# Side-chain changes in a minibinder for a dehydrogenase domain

The target is a UDP-glucose/GDP-mannose dehydrogenase C-terminal domain-containing protein from Flavobacteriales, possibly one domain of it.

Target sequence: MIRRNILINGAEVLVLGITFKENCNDVRNSHAVDVVRGLEEFGCRVTVCDPWADGEEVRREYGIESVGRIPDGMKYDAIVLTVAHREFTDLDPAEYRKDNAVVFDIKGLWPRTLVDGRL

Starting binder, 93 residues: GYSAKLYADIAFAIAILLRSGDNKGLFRLAREFLRIRIELADEKDDKEALKELLERLRKLRKEFEEIENEEVREQLNKAAEEAEKEIKELLNQ

Folding the sequences together gives this model.
Amino acid sequence: MIRRNILINGAEVLVLGITFKENCNDVRNSHAVDVVRGLEEFGCRVTVCDPWADGEEVRREYGIESVGRIPDGMKYDAIVLTVAHREFTDLDPAEYRKDNAVVFDIKGLWPRTLVDGRL
Amino acid sequence: GYSAKLYADIAFAIAILLRSGDNKGLFRLAREFLRIRIELADEKDDKEALKELLERLRKLRKEFEEIENEEVREQLNKAAEEAEKEIKELLNQ
Repeated sequence: MIRRNILINGAEVLVLGITFKENCNDVRNSHAVDVVRGLEEFGCRVTVCDPWADGEEVRREYGIESVGRIPDGMKYDAIVLTVAHREFTDLDPAEYRKDNAVVFDIKGLWPRTLVDGRL
Repeated sequence: GYSAKLYADIAFAIAILLRSGDNKGLFRLAREFLRIRIELADEKDDKEALKELLERLRKLRKEFEEIENEEVREQLNKAAEEAEKEIKELLNQ
């Protein structure tokens, strides 16, 4: 099956968190990686932001690039919260999303009024 | 915590939502599928809830047949078949 994605060059996705759990720097056994890899397989450009994770360790362990802060000036087609770090509590997804972006909160950190889905 | 498979399914559902664009019908279907996957993760020990989810999923799969984009239709059908199998296995425990 040839997957020629239709999300070509337009889908910017912000993934918040790559550590094992909230408020720690341990990146071993991260399930957020499954979200990142899945999105990349569908042709998304994924920005991973985790203020706790060591970017060199993430690259070494998973081959994934990560940053400690959300890049300035970027607006995203989707924002996915995968790890409920305390630094994300007061983050307003409206500052980083495009008008019709998908906001999905896997960990239930944000109020339901701010997200399109949560667990 | 939730399983790695659930996180991969969430990525899939988000990709489908992104591909729906302004197509309100497809967006509704993809969002409903995502809701079913989330509820399945929460209700895996409640057999009555699982039976209701199975019925909702089967109705949703019939609506998938109206999706014009063949690739999206095939991907959603495959994901729904796997979710249905998971529900049936849980009901047999």

The site is largely hydrophobic. The binder's first helix lies across target helix residues Val35, Gly38, Leu39 and Phe42 and strand residues Val80, Val102 and Phe104. Its second helix meets target Phe104 and Leu119.

All structures and all effects on binding described here are computed, not measured. Each mutant is compared with the parent sequence, the best design up to that point. Mutations are always in the binder, and target residues are identified as such.

## Mutant 1

The first helix takes valine in place of Phe12, which packs against target Phe42, and isoleucine in place of Arg19, which lies against target Ile6. In our computational screen, the pair is predicted to weaken binding. Ile19 finds target Ile8, but Val12 only grazes target Phe42. Losing the contact between the aromatic side chains may contribute. The parent sequence stays.

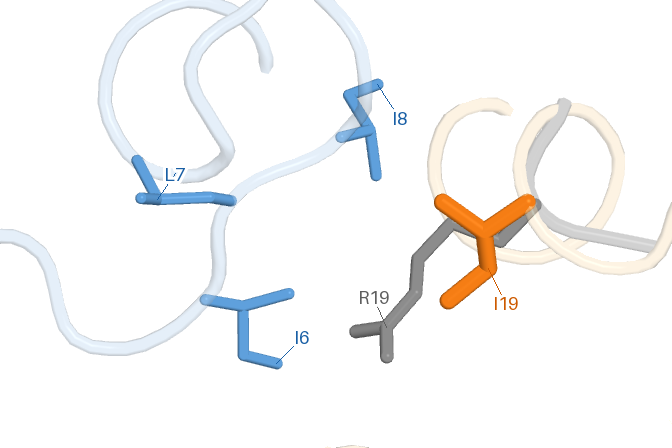
Isoleucine in place of Arg19 near target Ile6 and Ile8, with the old side chain gray, the new one orange and target residues blue. Dashes in these pictures mark polar contacts in a single prediction; some don't hold up in repeat predictions, and the text doesn't count them.

## Mutant 2

Serine in place of Phe12 removes the ring beside target Phe42. Tryptophan in place of Ile38 enlarges a second-helix contact with target Phe104 and Leu119. Introducing both greatly decreases predicted affinity, and no reliable complex emerges. Lost hydrophobic surface or crowding could be responsible.

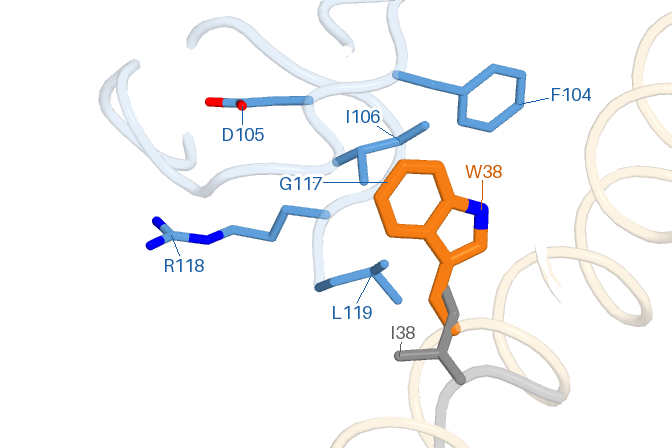
Tryptophan in place of Ile38, with target Phe104 and Leu119.

## Mutant 3

Methionine in place of Leu18 changes a contact with target Asp77 and Ala78. Isoleucine in place of Leu26 and methionine in place of Phe27 alter second-helix residues without steady target contacts. The model expects binding to fall.

Met18 reaches target Ile8, Val13 and Val102 and makes a backbone hydrogen bond with target Ile6, while Met27 meets target Asp116. However, binder Tyr2 and Tyr7 lose target Leu119 and Ile106, respectively. A shift in seating may offset the gains.

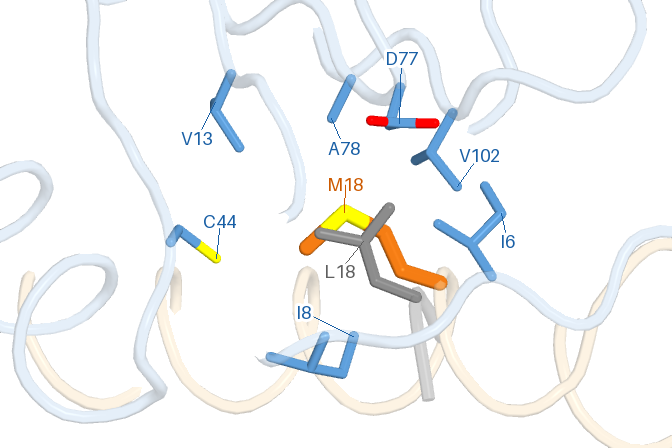
Methionine in place of Leu18, among target Ile8, Val13, Ala78 and Val102.

## Mutant 4

Valine in place of Ile14 shortens a side chain lying against target Leu39, Val80 and Phe104. With it come proline in place of Arg19, beside target Ile6, and lysine in place of Glu39, which has no steady target contact. The combination is predicted to weaken binding severely, and its placement is uncertain. Valine may leave a cavity, and proline, lacking an amide hydrogen, may disrupt the helix.

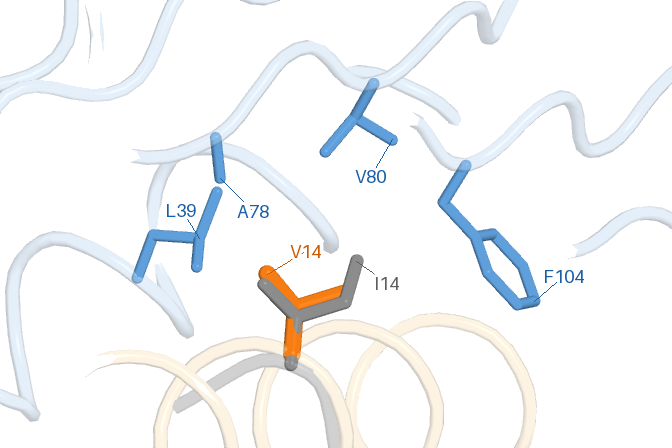
Valine in place of Ile14, facing target Leu39, Val80 and Phe104.

## Mutant 5

This mutant has phenylalanine in place of Ala11, phenylalanine in place of Ile14 and glutamate in place of Ala15. Ala11 fits against target Val35, Gly38 and Leu39, while Ile14 and Ala15 cover the patch from target Phe104 to Phe42. Introducing all three sharply lowers predicted affinity, leaving no dependable binding geometry. Two rings and a charge are probably too much for this close, nonpolar interface.

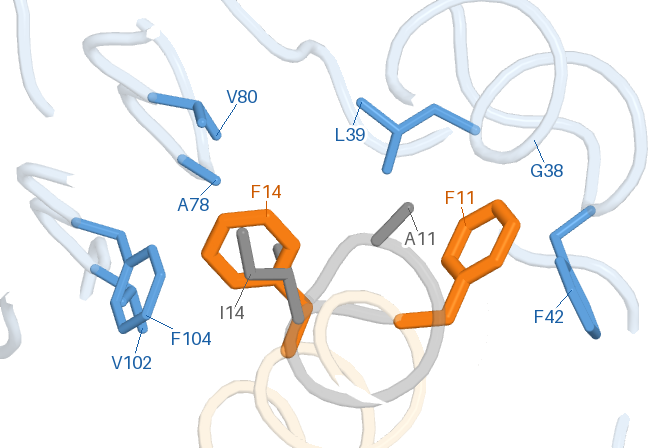
Phenylalanines in place of Ala11 and Ile14, with target Gly38, Leu39, Val80 and Phe104.

## Mutant 6

The mutations are glycine in place of Ala4, which grazes target His31 and Asp34; methionine in place of Ala11, opposite target Gly38; and alanine in place of Leu17, which covers target Val102. The model expects binding to fall steeply and cannot place the binder with confidence. Helices approach closely at glycine, so methionine may not fit opposite target Gly38, although the other mutations could also hurt.

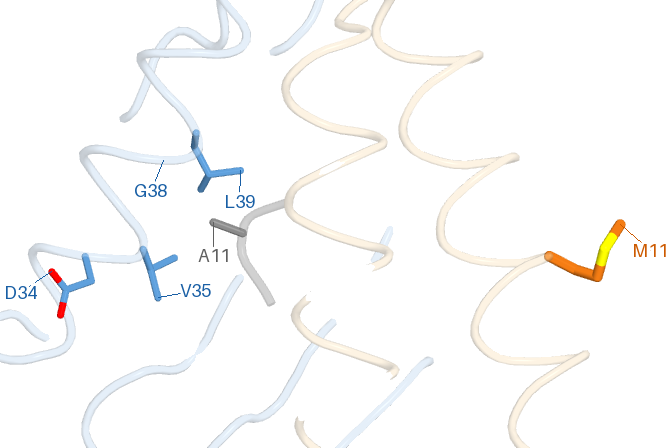
Methionine in place of Ala11 near target Val35, Gly38 and Leu39, with the mutant laid onto the parent's pose.

## Mutant 7

Proline in place of Ala11 alters the same close approach. It accompanies phenylalanine in place of Leu17, at target Val102, and lysine in place of Leu34, at target Phe104. Our screen predicts much weaker binding, without a trustworthy complex. A distorted first helix or a charge against the hydrophobic strand would each be a plausible cause.

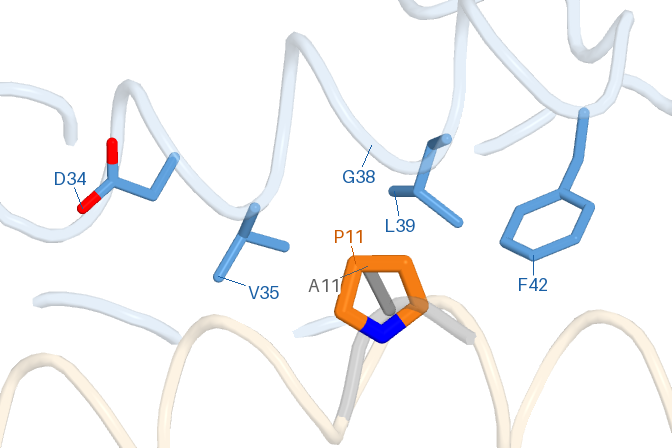
Proline in place of Ala11, opposite target Val35, Gly38 and Leu39.

## Mutant 8

Glycine in place of Ala4 returns, with valine in place of Ala15, which contacts target Phe42, and tyrosine in place of Arg31, which brushes target Asp116. Introducing these decreases predicted affinity. Gly4 still grazes target His31 and Asp34, Val15 adds target Ile8, and Tyr31 meets target Gly117. These contacts do not explain the loss, though glycine may destabilize the helix. The starting binder remains the parent sequence.

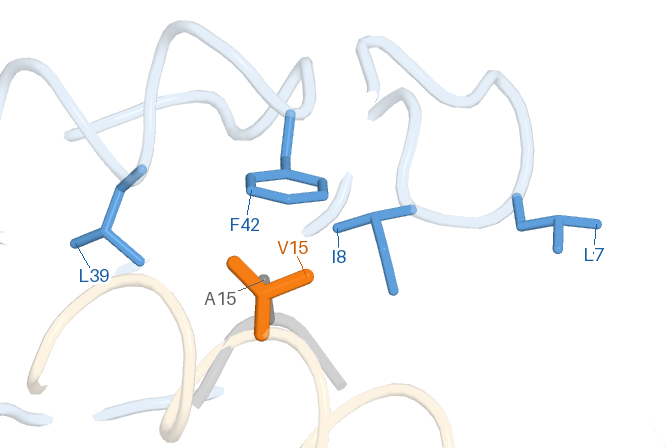
Valine in place of Ala15, near target Ile8 and Phe42.

## Mutant 9

Alanine in place of Tyr7 removes a ring that packs against target His31, Val35 and Ile106. Asparagine in place of Ala4 and isoleucine in place of Leu17 change the residues near target Asp34 and Val102, respectively. The model expects a large fall in binding and finds no convincing arrangement. The missing ring is a likely contributor, since alanine cannot span the same surface.

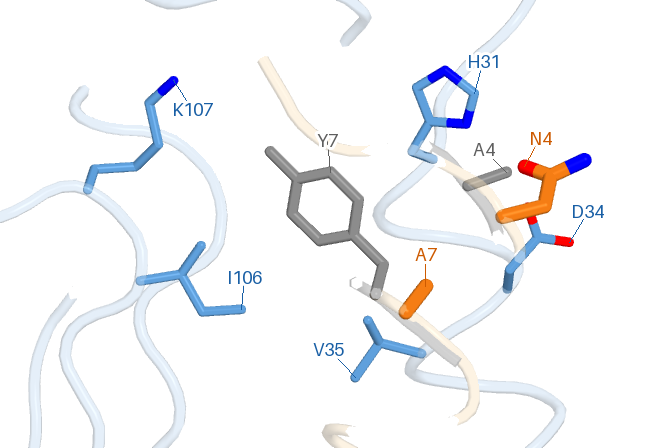
Alanine in place of Tyr7 and asparagine in place of Ala4, with target His31, Asp34, Val35 and Ile106.

## Mutant 10

The second helix takes lysine in place of Asn23 and methionine in place of Phe27. Neither original residue touches the target steadily. In our computational screen, the pair is predicted to strengthen binding greatly.

Lys23 hydrogen-bonds to the backbone of target Asn100 and packs against that residue and target Val102. Met27 lies against target Phe104, Asp116 and Gly117, and binder Leu34 gains target Leu119. The long, flexible side chains appear to draw the second helix into a broader interface. Met27 also occurs in mutant 3, so it does not guarantee a gain. Both mutations enter the parent sequence.

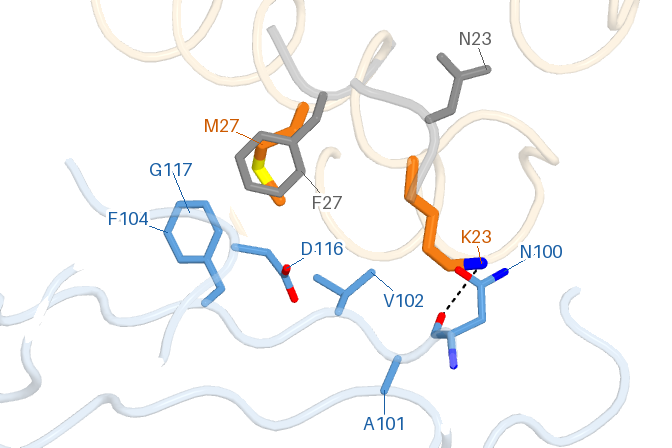
Lysine in place of Asn23 and methionine in place of Phe27 near target Asn100, Val102, Phe104 and Asp116, with the old binder laid onto the new pose.

## Mutant 11

Tryptophan goes in place of Tyr7, Gln75 and Glu82. In this parent sequence, Tyr7 adds a hydrogen bond with target Lys107 to its packing. On the fourth helix, Gln75 contacts target Ile6 and Glu82 grazes target Ile2. Introducing the tryptophans decreases predicted affinity.

Trp7 keeps the packing and adds target Thr82, but lacks the hydrogen bond. Trp75 moves to target Phe42, Trp82 has no steady partner, and binder Ile16 and Arg19 lose target Ile6. The added bulk apparently fails to repay these losses.

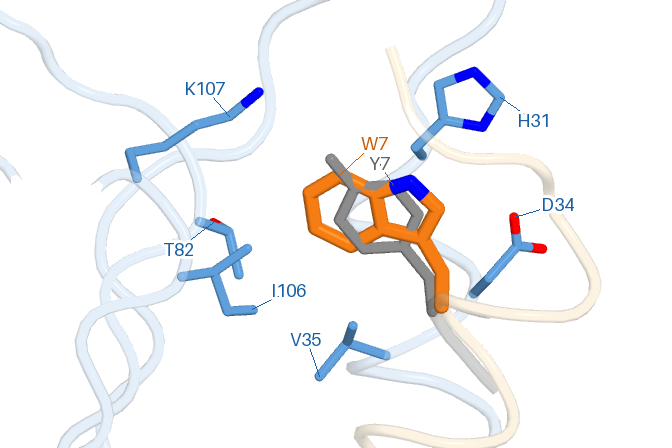
Tryptophan in place of Tyr7, with target His31, Val35, Thr82, Ile106 and Lys107.

## Mutant 12

Glutamine in place of Tyr7 and valine in place of Ile10 shrink two residues that contact target Ile106. Tyrosine in place of Ala79 enlarges one that grazes target Ile2. The model expects binding to fall sharply. Gln7 loses target Ile106 and Lys107, Val10 loses target Phe104, and Tyr79 merely brushes target Phe42. Thinner coverage of the hydrophobic surface is the likely cost.

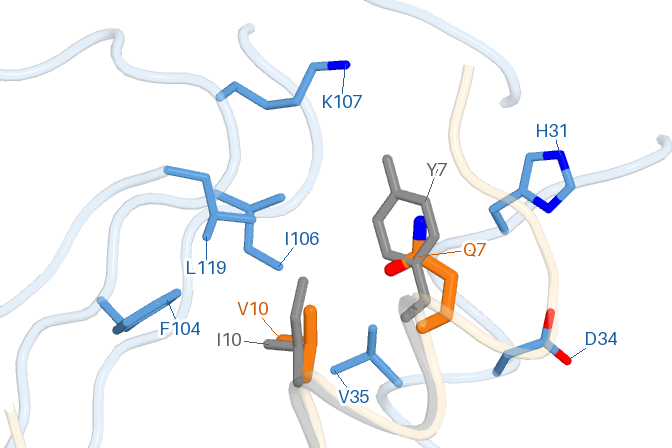
Glutamine in place of Tyr7 and valine in place of Ile10, near target Val35, Phe104 and Ile106.

## Mutant 13

This mutant carries arginine in place of Ala8, which scarcely reaches target Asp34; valine in place of Ala15, at target Phe42; and asparagine in place of Gln75, at target Ile6. Our screen predicts stronger binding.

Arg8 forms salt bridges with target Asp34 and Glu41 and a hydrogen bond to the backbone of the former. Val15 contacts target Ile6, Ile8 and Phe42, and Asn75 hydrogen-bonds to the backbone of target Asn5. Charge pairing and snugger packing may both help, but valine also appears in mutant 8, and no mutation is isolated here. All three join the parent sequence.

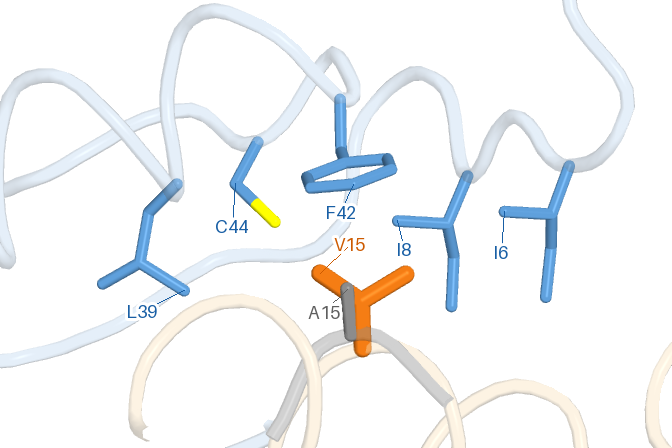
Valine in place of Ala15, among target Ile6, Ile8 and Phe42.

## Mutant 14

Leucine in place of Ile14 reshapes the contact with target Leu39 and Val80. Glutamate in place of Ile38 changes the residue against target Leu119. Introducing both leaves predicted affinity about the same. Leu14 keeps its partners and adds target Phe104, while Glu38 makes no steady contact. Both may be tolerated, or their effects may cancel. Neither is carried forward.

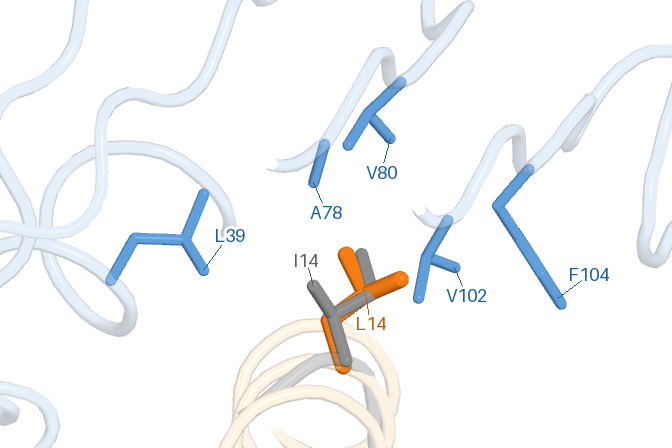
Leucine in place of Ile14, facing target Leu39, Val80 and Phe104.

## Mutant 15

Tyrosine in place of Leu6, which grazes target Leu119, accompanies leucine in place of Val15, which contacts target Ile6, Ile8 and Phe42. The model expects a large fall in binding. Tyr6 finds no steady partner, and Leu15 trades target Ile6 for Leu39. Binder Tyr2 loses target Leu119, Tyr7 loses target Ile106, and Arg8 loses its hydrogen bond to the target backbone. The longer residue at 15 may displace the helix.

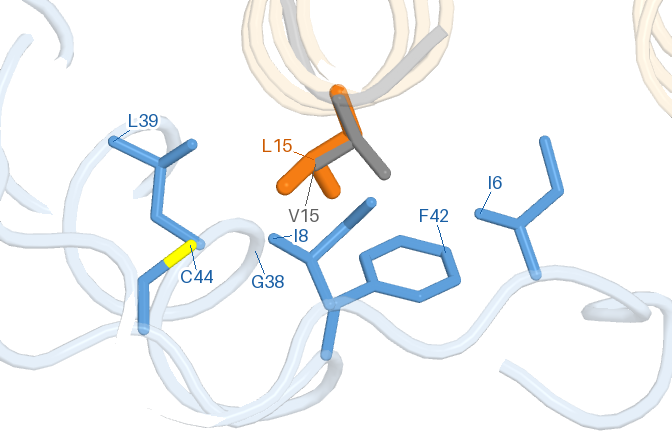
Leucine in place of Val15, with target Ile8, Leu39 and Phe42.

## Mutant 16

Methionine in place of Val15 changes the same contact, alongside tyrosine in place of Ser3, a loop residue brushing target His31. The pair is predicted to weaken binding greatly. Tyr3 packs against target His31, and Met15 reaches target Leu39 and Cys44 but leaves Ile6. Binder Tyr2 and Arg8 suffer the same losses as in mutant 15, which supports a size limit at position 15 without proving one.

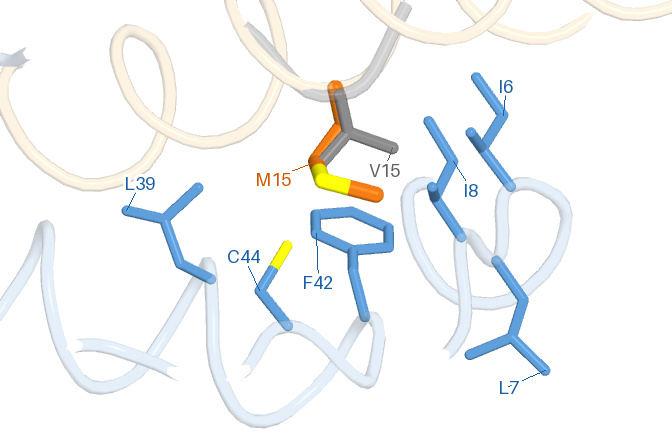
Methionine in place of Val15, with target Ile8, Leu39, Phe42 and Cys44.

## Mutant 17

Histidine goes in place of Tyr2, which contacts target Leu119, and in place of Arg8, which bridges target Asp34 and Glu41. Leucine in place of Ile14 recurs beside target Leu39 and Val80. Introducing these greatly decreases predicted affinity.

His2 gives up target Leu119 and makes a backbone hydrogen bond with target His31. His8, shorter and mostly uncharged, hydrogen-bonds to target Glu41 and touches target Phe42 but forms neither salt bridge. Since Leu14 makes the same contacts as in mutant 14, the histidines are the likelier cause. The parent sequence stays.

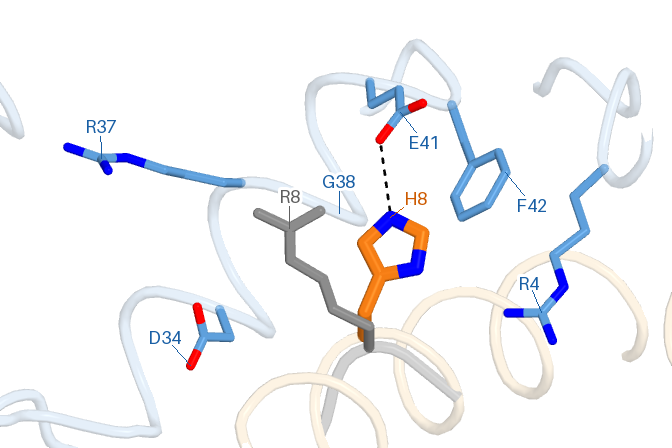
Histidine in place of Arg8, near target Asp34, Glu41 and Phe42.

## The final design

The best design is mutant 13, which carries Arg8, Val15, Lys23, Met27 and Asn75. It is predicted to bind far better than the starting binder, with a confidently modelled interface.

Final sequence: GYSAKLYRDIAFAIVILLRSGDKKGLMRLAREFLRIRIELADEKDDKEALKELLERLRKLRKEFEEIENEEVRENLNKAAEEAEKEIKELLNQ

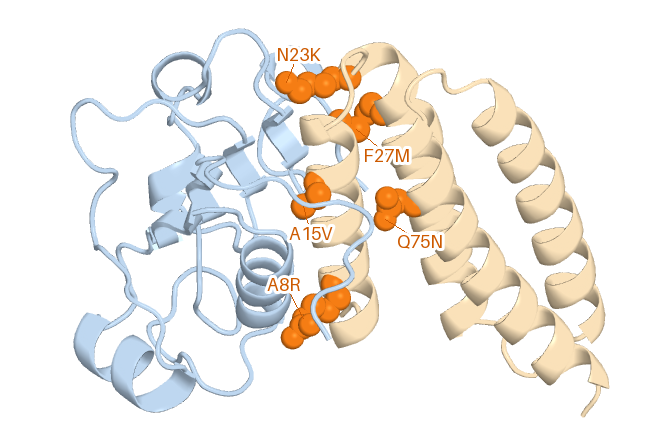
The final complex, with the target pale blue, the binder pale orange and side chains that differ from the start as orange spheres.

## What the predictions favor

The predictions favor a closely fitted hydrophobic first helix. Binder Tyr7 and Ile10 cover target Ile106, Ala11 sits against target Gly38, and Phe12 meets target Phe42. Position 14 suits isoleucine or perhaps leucine, position 15 suits a compact residue such as valine, and leucines at 17 and 18 cover target Val102.

Around this core, they favor arginine at binder position 8 for target Asp34 and Glu41, lysine at 23 and asparagine at 75 for target backbone hydrogen bonds, and methionine at 27 beside target Phe104. The evidence for each comes from combined mutations.

With the same caveat, the predictions argue against bulk at binder positions 11 and 15, proline in the first helix, smaller residues at 7 and 12, and charge on the hydrophobic core. New contacts appear most useful when they leave the existing ones intact.